The target is penicillin-binding protein activator LpoB.

Target sequence: MKLRLIALAGLCALATGCATNSPIVGGNVQYGDAKAVETVTNEFGSTDLQMMAEAMTRSMLQSRVITRAKERPLITVADVKNKTGEYIDTRAITNSIRTQLLKSGDVRFVTDIADMKAQTDELARQNQSGLYKKSTTAKMGRMVGAQYRLEGEITSIVKRTSDIKDVYYKLSMILTDIESGTIEWAEEKDIRKTSRR

Starting minibinder sequence: GDEELFEALLKNYEEIMENFFKYLKKEKKKNGGKPFDKDDLSFYSIAFIIIFINFYNIMKDMGLLSEKNLKKLIKKFLEHYKEFLKIVS

Predicted complex (target, then binder):
């Protein structure tokens, strides 16, 4: 029984190419309107947001909670959420954050433990195993040793006059201690797009 | 560039698996060294696979999985699988 279950779980994971997508992230975006670009001045698009996410990640890595750590903290990295009404390649932004974390050498990271729990539950369901009714995000976090959760989101604000449309994109990021729930670092930056009628 | 990022991410995967194995060994000691029950064994087996799948997906999304790098990753996964079996047996 033990060997058969282990072999089956391993074979299912290796054979399940379609199960590689996170149910929250990746190609399954909730598009309202995919038409993303409206500018007269410049394309201030996803590349600018990626550079800002990298700068904000460097700021987080220089925070006192990270620089005073006695060993490299383990951080869960949630995908950046798109809260705007337009398409933004948040997957590319998240990968820019991951690249910055890897290059720093100051931390270790793992994907969002809530996503890992969801994947575990789905695989248990696909194997028709009622045995995983009680997987928890907390248990997953303890198993990998996660200490902090890094989250980011992008929102937008449209400000319009009779002859000018300003769109302000706000990238906000927080670093939260998983055990205490305290916010240890937070930063936000605005990215402005302006167009004339 | 890409090889440096792959090696850093592979090292990160190895460290996460070391944490996971430390956790399993502690749980085994709490259970008096007895084999895990069916429910726990199933959960830990799936968690073992999910950790690998998440790192595989990150490496794939970042364009880091050349044939060489994929072979190296799979070799590491198989080494970890042997260790997993020792712990849970």
């Amino acid at each position: 029984m033990k060997l058969r279950l282990i072999a089956l779980a391993g074979l299912c994971a290796l054979a399940t190419g379609c199960a590689t997508n996170s149910p929250i992230v990746g190609g399954n975006v909730q598009y309202g309107d995919a038409k993303a670009v409206e500018t007269v001045t410049n394309e201030f698009g996803s590349t600018d947001l990626q550079m800002m996410a990298e700068a904000m990640t460097r700021s987080m890595l220089q925070s006192r909670v990270i620089t005073r750590a006695k060993e490299r903290p383990l951080i869960t990295v949630a995908d950046v959420k798109n809260k705007t009404g337009e398409y933004i390649d948040t997957r590319a932004i998240t990968n820019s954050i991951r690249t910055q974390l890897l290059k720093s050498g100051d931390v270790r990271f793992v994907t969002d433990i809530a996503d890992m729990k969801a994947q575990t539950d789905e695989l248990a369901r696909q194997n028709q195993s009622g045995l995983y009714k009680k997987s928890t995000t907390a248990k997953m976090g303890r198993m990998v040793g996660a200490q902090y959760r890094l989250e980011g989101e992008i929102t937008s604000i449209v400000k319009r006059t009779s002859d000018i449309k300003d769109v302000y994109y706000k990238l906000s990021m927080i670093l939260t201690d998983i055990e205490s729930g305290t916010i240890e670092w937070a930063e936000e930056k605005d990215i402005r797009k302006t167009s004339r009628r | 560039g890409d090889e440096e990022l792959f090696e850093a991410l592979l090292k990160n995967y190895e460290e996460i698996m070391e944490n996971f194995f430390k956790y399993l060994k502690k749980e085994k000691k709490k259970n008096g060294g007895k084999p895990f029950d069916k429910d726990d064994l199933s959960f830990y087996s799936i968690a073992f696979i999910i950790i690998f799948i998440n790192f595989y997906n990150i490496m794939k999304d970042m364009g880091l999985l050349s044939e060489k790098n994929l072979k190296k990753l799979i070799k590491k996964f198989l080494e970890h699988y042997k260790e997993f079996l020792k712990i849970v047996s």

Every structure and binding outcome here is a prediction drawn from a computed model, and none is measured.

Changing binder isoleucine 16 to lysine and phenylalanine 77 to glycine is predicted to strongly disfavor complex formation. Ile16 in helix 1 rests against target Leu74 and Val144, while Phe77 in helix 3 has no lasting target contact. The candidate cannot be placed reliably on the target. A charge on a nonpolar patch could be responsible, as could a glycine that loosens the binder's fold.

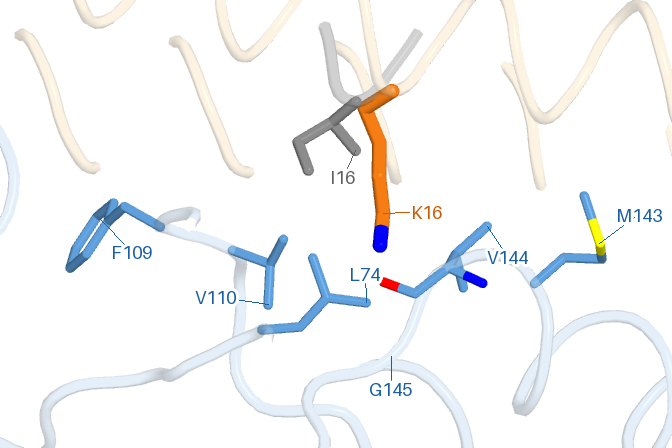
Isoleucine 16 to lysine, with the old side chain gray, the new one orange and target residues, including Leu74, Val110 and Val144, blue. Here and below, any dashes link polar atoms that lie close in one sampled model; the text follows the consensus of the predictions, so the two can differ.

Consider aspartate 39 to glutamate with isoleucine 50 to leucine, a pair that worsens predicted binding. Both sit in binder helix 2. Position 39 lets go of target Leu131, and Leu50 keeps target Gln119 but trades Met116 and Leu123 for Thr120. The binder shifts, and its Asn54 loses a hydrogen bond to target Gln119. Leucine branches farther from the backbone than isoleucine, so shape may matter here even at equal size.

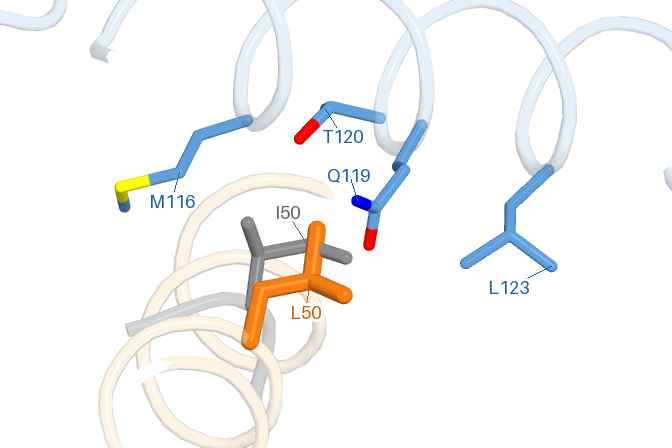
Isoleucine 50 to leucine, with target Met116, Gln119, Thr120 and Leu123.

Changing phenylalanine 20 to asparagine and serine 42 to asparagine in the binder is expected to lower affinity for the target. Phe20 lies against target Met143, and Ser42 only grazes target Leu131. No dependable bound arrangement emerges for the candidate. Losing an aromatic partner for the methionine is a plausible cause, though the substitutions cannot be separated.

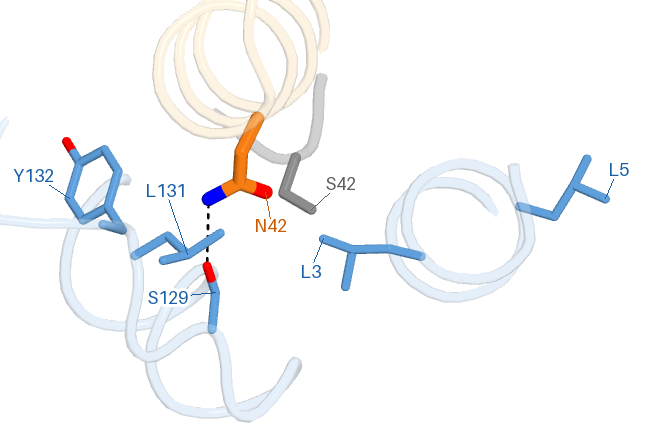
Serine 42 to asparagine, near target Ser129, Leu131 and Tyr132.

The candidate with isoleucine 50 to threonine and phenylalanine 84 to isoleucine is modelled as about as good a binder as the running best. Thr50 keeps target Met116 and Gln119, gives up Leu123 and hydrogen bonds to Thr120. Binder Ile84 brushes target Leu3, while binder Asn12 loses its hydrogen bond to the backbone of target Phe109. Gains and losses may cancel, and the starting design stays.

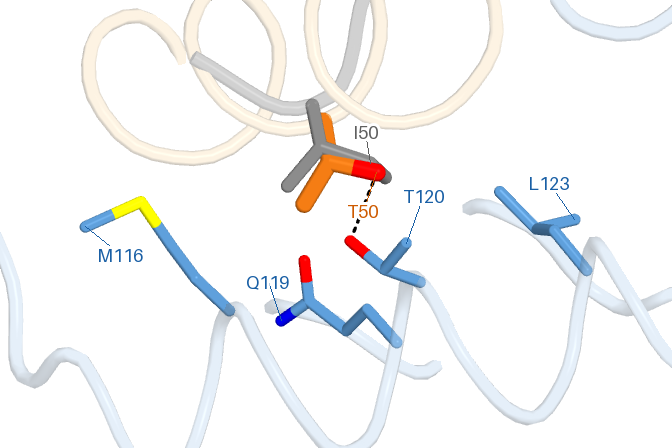
Isoleucine 50 to threonine, with target Met116, Gln119, Thr120 and Leu123.

With serine 42 to alanine and phenylalanine 43 to glutamate, the binder is predicted to engage the target less readily. The Phe43 ring lies among target Thr120, Ser135, Lys139 and Met143. Glutamate instead meets target Tyr132, hydrogen bonds to Ser135 and forms a salt bridge with Lys139, while binder Ala42 makes only faint contact. The polar links may not repay the lost ring and the cost of stripping water from a charge.

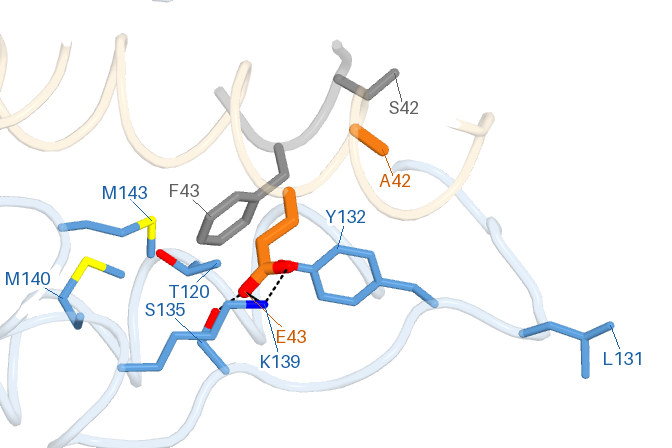
Phenylalanine 43 to glutamate and serine 42 to alanine, with target Tyr132, Ser135, Lys139 and Met143.

As I read the prediction, phenylalanine 43 to tyrosine with serine 89 to tyrosine is a non-event for binding. Tyr43 retains target Thr120 and Met143 and adds hydrogen bonds to Asp121 and Ser135, while binder position 89 stays off the interface. The binder moves, however, and its Glu15 loses a salt bridge to target Arg72. Keeping a ring at 43 seems tolerated, but neither substitution is retained.

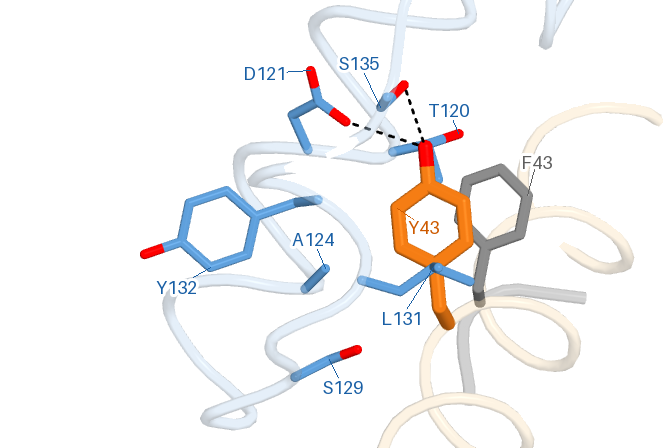
Phenylalanine 43 to tyrosine, with target Thr120, Asp121, Tyr132 and Ser135.

Changing isoleucine 16 to valine and tyrosine 56 to asparagine likely favors complex formation, according to the model. As the binder resettles, Val16 keeps target Leu74 and Val144 and adds Val110, and binder Ile58 reaches target Phe109. Neither residue at 56 holds a target contact. A smaller nonpolar residue at 16 may seat helix 1 better, although an indirect effect from 56 is possible. Both substitutions enter the running best.

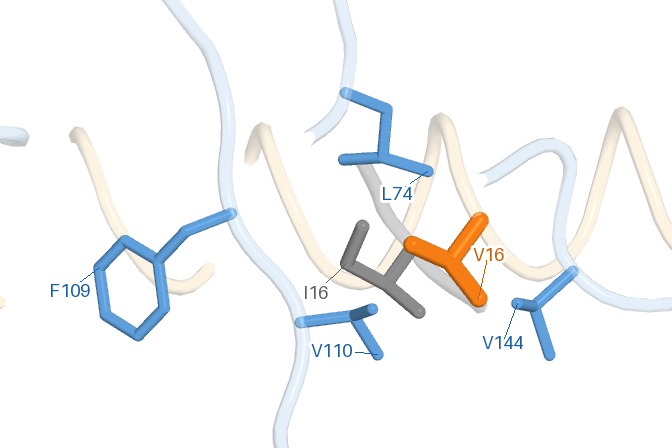
Isoleucine 16 to valine, with target Leu74, Phe109, Val110 and Val144.

Consider asparagine 54 to isoleucine with aspartate 61 to glutamine, which greatly worsens predicted binding. In helix 2, Asn54 hydrogen bonds to target Thr111 and Gln119, and Asp61 forms a salt bridge with target Arg91. The replacements still touch the target, Ile54 at Thr111 and Met116 and Gln61 at Arg91, but those polar links vanish. Simply occupying these sites appears insufficient.

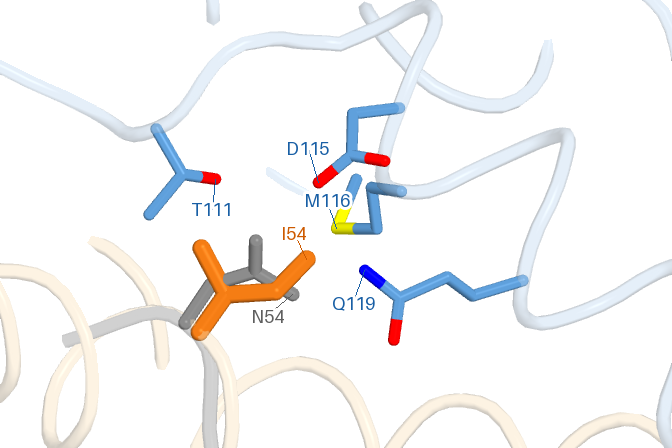
Asparagine 54 to isoleucine, with target Thr111, Met116 and Gln119.

Changing alanine 47 to phenylalanine and asparagine 56 to lysine in the binder is expected to raise affinity for the target. Ala47 in helix 2 scarcely reaches target Thr120 and Met143, whereas the ring settles among Met116, Met140, Met143 and Val144. Binder Lys56 just skims target Ala15. Flexible methionines mold well around aromatic rings, so filling this hollow is the likelier explanation, though it is not tested alone. Both substitutions carry forward.

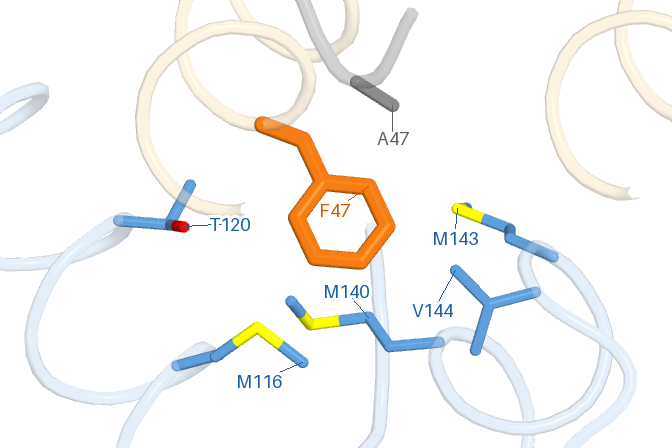
Alanine 47 to phenylalanine, with target Met116, Met140, Met143 and Val144.

The candidate with asparagine 19 to leucine and tyrosine 81 to glutamate is computed to be a better binder than the running best. Leu19 stays against target Val144 but gives up asparagine's hydrogen bond to that backbone. Position 81 leaves target Leu8 and only grazes Ile6. The binder repositions, and its Asn12 gains a hydrogen bond to the backbone of target Phe109. The local contacts do not explain the gain, which may come from this reseating. Both substitutions are kept.

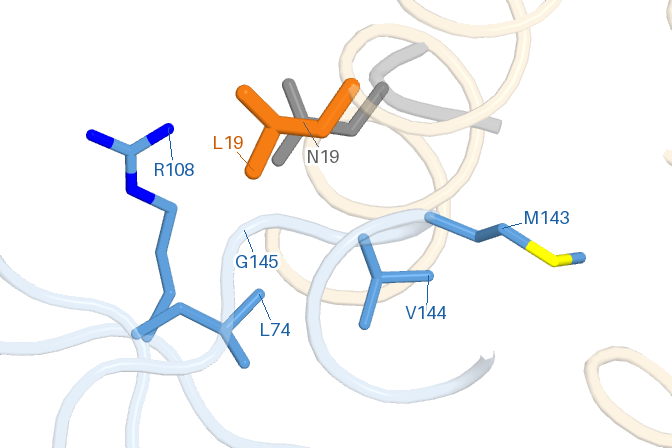
Asparagine 19 to leucine, with target Leu74, Arg108 and Val144.

With tyrosine 23 to leucine and asparagine 54 to glutamine, the binder is predicted to engage the target far less readily. Leu23 keeps target Met143 but loses Arg142. The longer Gln54 hydrogen bonds to target Asp115 and Gln119 rather than Thr111 and Gln119. Binder Phe43 also parts from target Thr120 and Met143. The amide's exact reach may matter, as may the missing ring at 23.

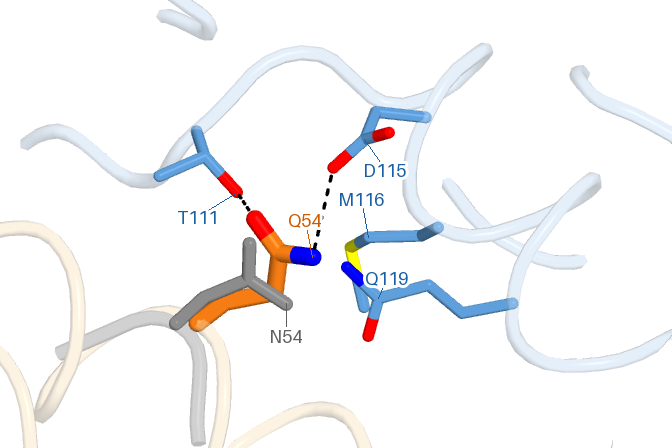
Asparagine 54 to glutamine, with target Thr111, Asp115, Met116 and Gln119.

The way I see it, asparagine 54 to arginine with glutamate 81 to tyrosine is a loss for predicted binding. Arg54 hydrogen bonds to target Gln119 and the Asp115 backbone, but again the bond to Thr111 disappears. Tyr81 hardly reaches target Leu3. The binder shifts, and its Asp61 loses a backbone hydrogen bond with target Asn95, perhaps because the long arginine displaces helix 2.

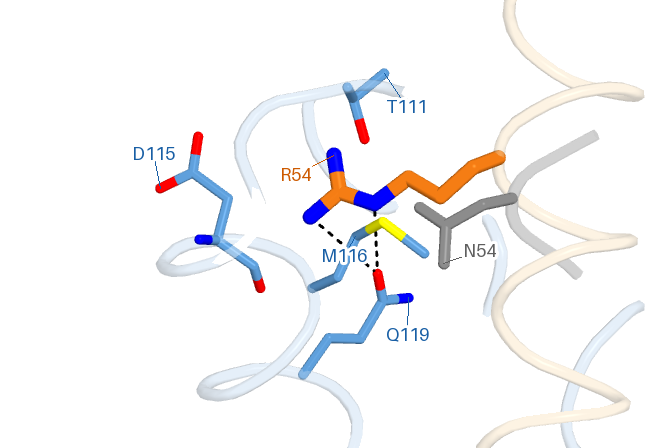
Asparagine 54 to arginine, with target Thr111, Asp115, Met116 and Gln119.

Changing isoleucine 50 to phenylalanine and asparagine 54 to glutamine is predicted to sharply disfavor complex formation. Phe50 retains target Met116, Gln119 and Thr120 but loses Leu123. Gln54, a helical turn away, touches target Thr111 and Met116 without any hydrogen bond. Enlarging both neighbors may crowd this face of the helix.

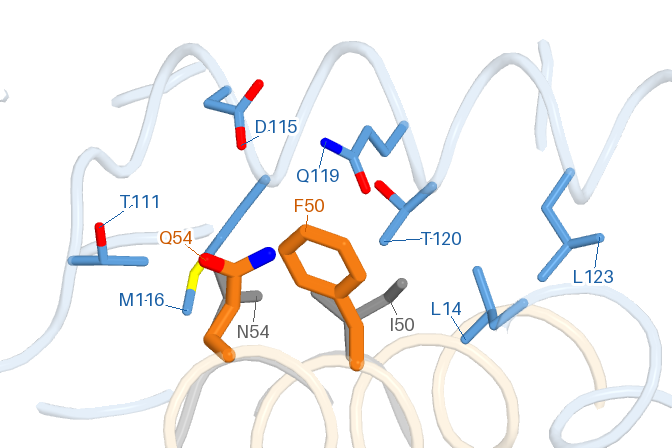
Isoleucine 50 to phenylalanine and asparagine 54 to glutamine, with target Thr111, Met116, Gln119 and Leu123.

Consider leucine 9 to glycine with isoleucine 50 to threonine, which improves predicted binding. Leu9 lies on target Leu102 and Phe109, whereas glycine merely brushes Leu102. Thr50 again hydrogen bonds to target Thr120 and releases Leu123, which binder Ile49 now picks up, while binder Ile53 reaches target Gln119. Threonine also appears in an earlier neutral pair, so its value may depend on context, and the contacts at 9 show no obvious benefit. Both substitutions join the running best.

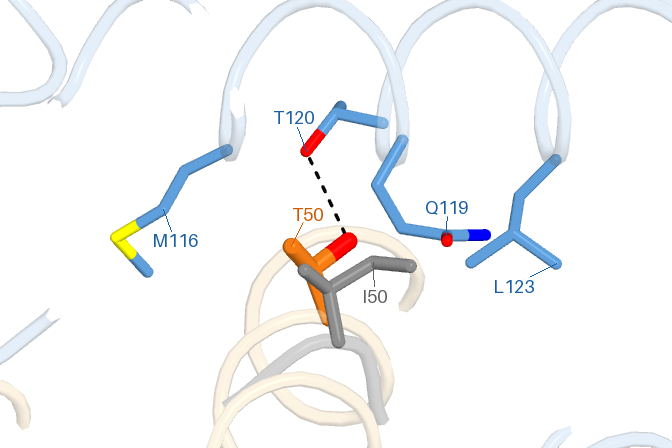
Isoleucine 50 to threonine, beside target Met116, Gln119, Thr120 and Leu123.

Changing serine 42 to alanine and phenylalanine 55 to tyrosine in the binder is expected to lower affinity for the target. Position 42 loses its faint contact with target Leu131. Tyr55 keeps target Val110 and adds a hydrogen bond to the Phe109 backbone, but the binder moves, separating its Val16 from target Leu74 and its Thr50 from target Gln119. Accommodating the hydroxyl may cost packing elsewhere.

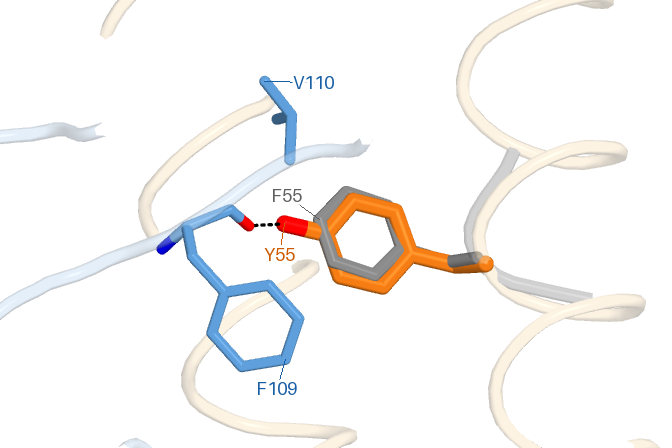
Phenylalanine 55 to tyrosine, with target Phe109 and Val110.

The candidate with leucine 5 to histidine and leucine 85 to phenylalanine is modelled as a worse binder than the running best. Leu5, early in helix 1, covers target Thr99 and Leu102, while histidine meets Lys103 instead. Binder Phe85 keeps target Leu3 and adds Arg4. Lost nonpolar packing at 5 may contribute, and binder Asn54 also loses its hydrogen bond to target Thr111.

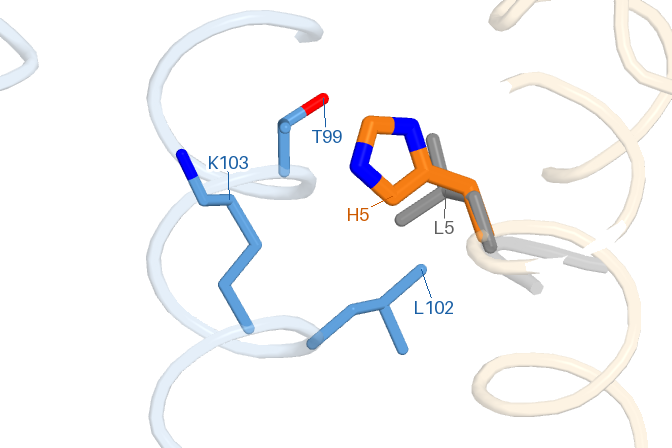
Leucine 5 to histidine, with target Thr99, Leu102 and Lys103.

With lysine 56 to isoleucine and lysine 60 to phenylalanine, the binder is predicted to engage the target about as before. Lys56 leans on target Leu14 and Lys60 grazes target Cys18, but neither replacement holds a contact. These helix 2 positions seem peripheral, and the running best stands.

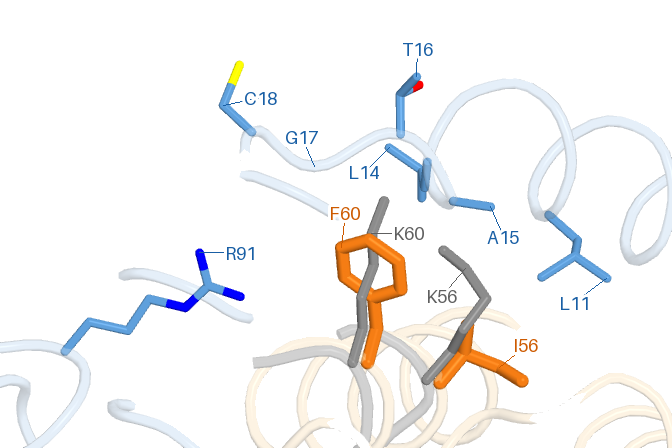
Lysine 60 to phenylalanine and lysine 56 to isoleucine, with target Leu14, Cys18 and Arg91.

The overall best design carries Gly9, Val16, Leu19, Phe47, Thr50, Lys56 and Glu81. It is predicted to bind far better than the start, with a confidently modelled interface.

Final sequence: GDEELFEAGLKNYEEVMELFFKYLKKEKKKNGGKPFDKDDLSFYSIFFITIFINFKNIMKDMGLLSEKNLKKLIKKFLEHEKEFLKIVS

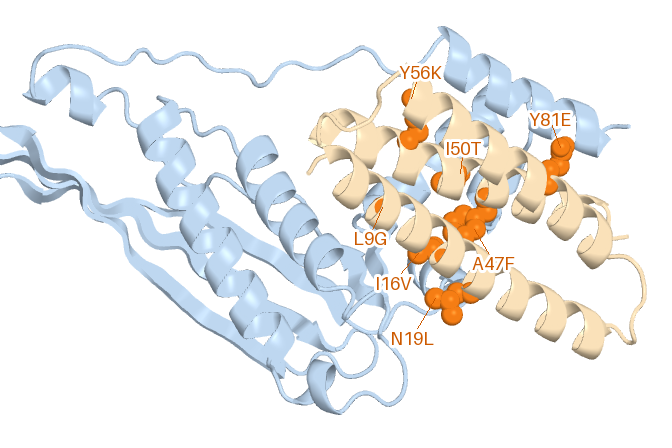
The whole final complex, with the target pale blue, the binder pale orange and side chains that differ from the start as orange spheres.

The predictions favor an interface carried by binder helices 1 and 2, although paired substitutions make each position's preference an inference. On helix 1, they favor leucine at 5 against target Leu102, a compact nonpolar residue at 16 among target Leu74, Val110 and Val144, and leucine nearby at 19. Aromatic rings at binder positions 20, 23, 43 and 47 surround target Met143, with Phe47 filling the methionine-rich hollow. Binder Phe55 covers target Val110.

The favored polar residues are short: binder Thr50 bonding to target Thr120, binder Asn54 to target Thr111, and binder Asp61 pairing with target Arg91 and Arg98. The predictions argue against lysine at binder position 16, glutamate at 43, leucine or phenylalanine at 50, longer or nonpolar residues at 54, and tyrosine at 55. An added hydrogen bond appears worthwhile only when the surrounding packing largely survives.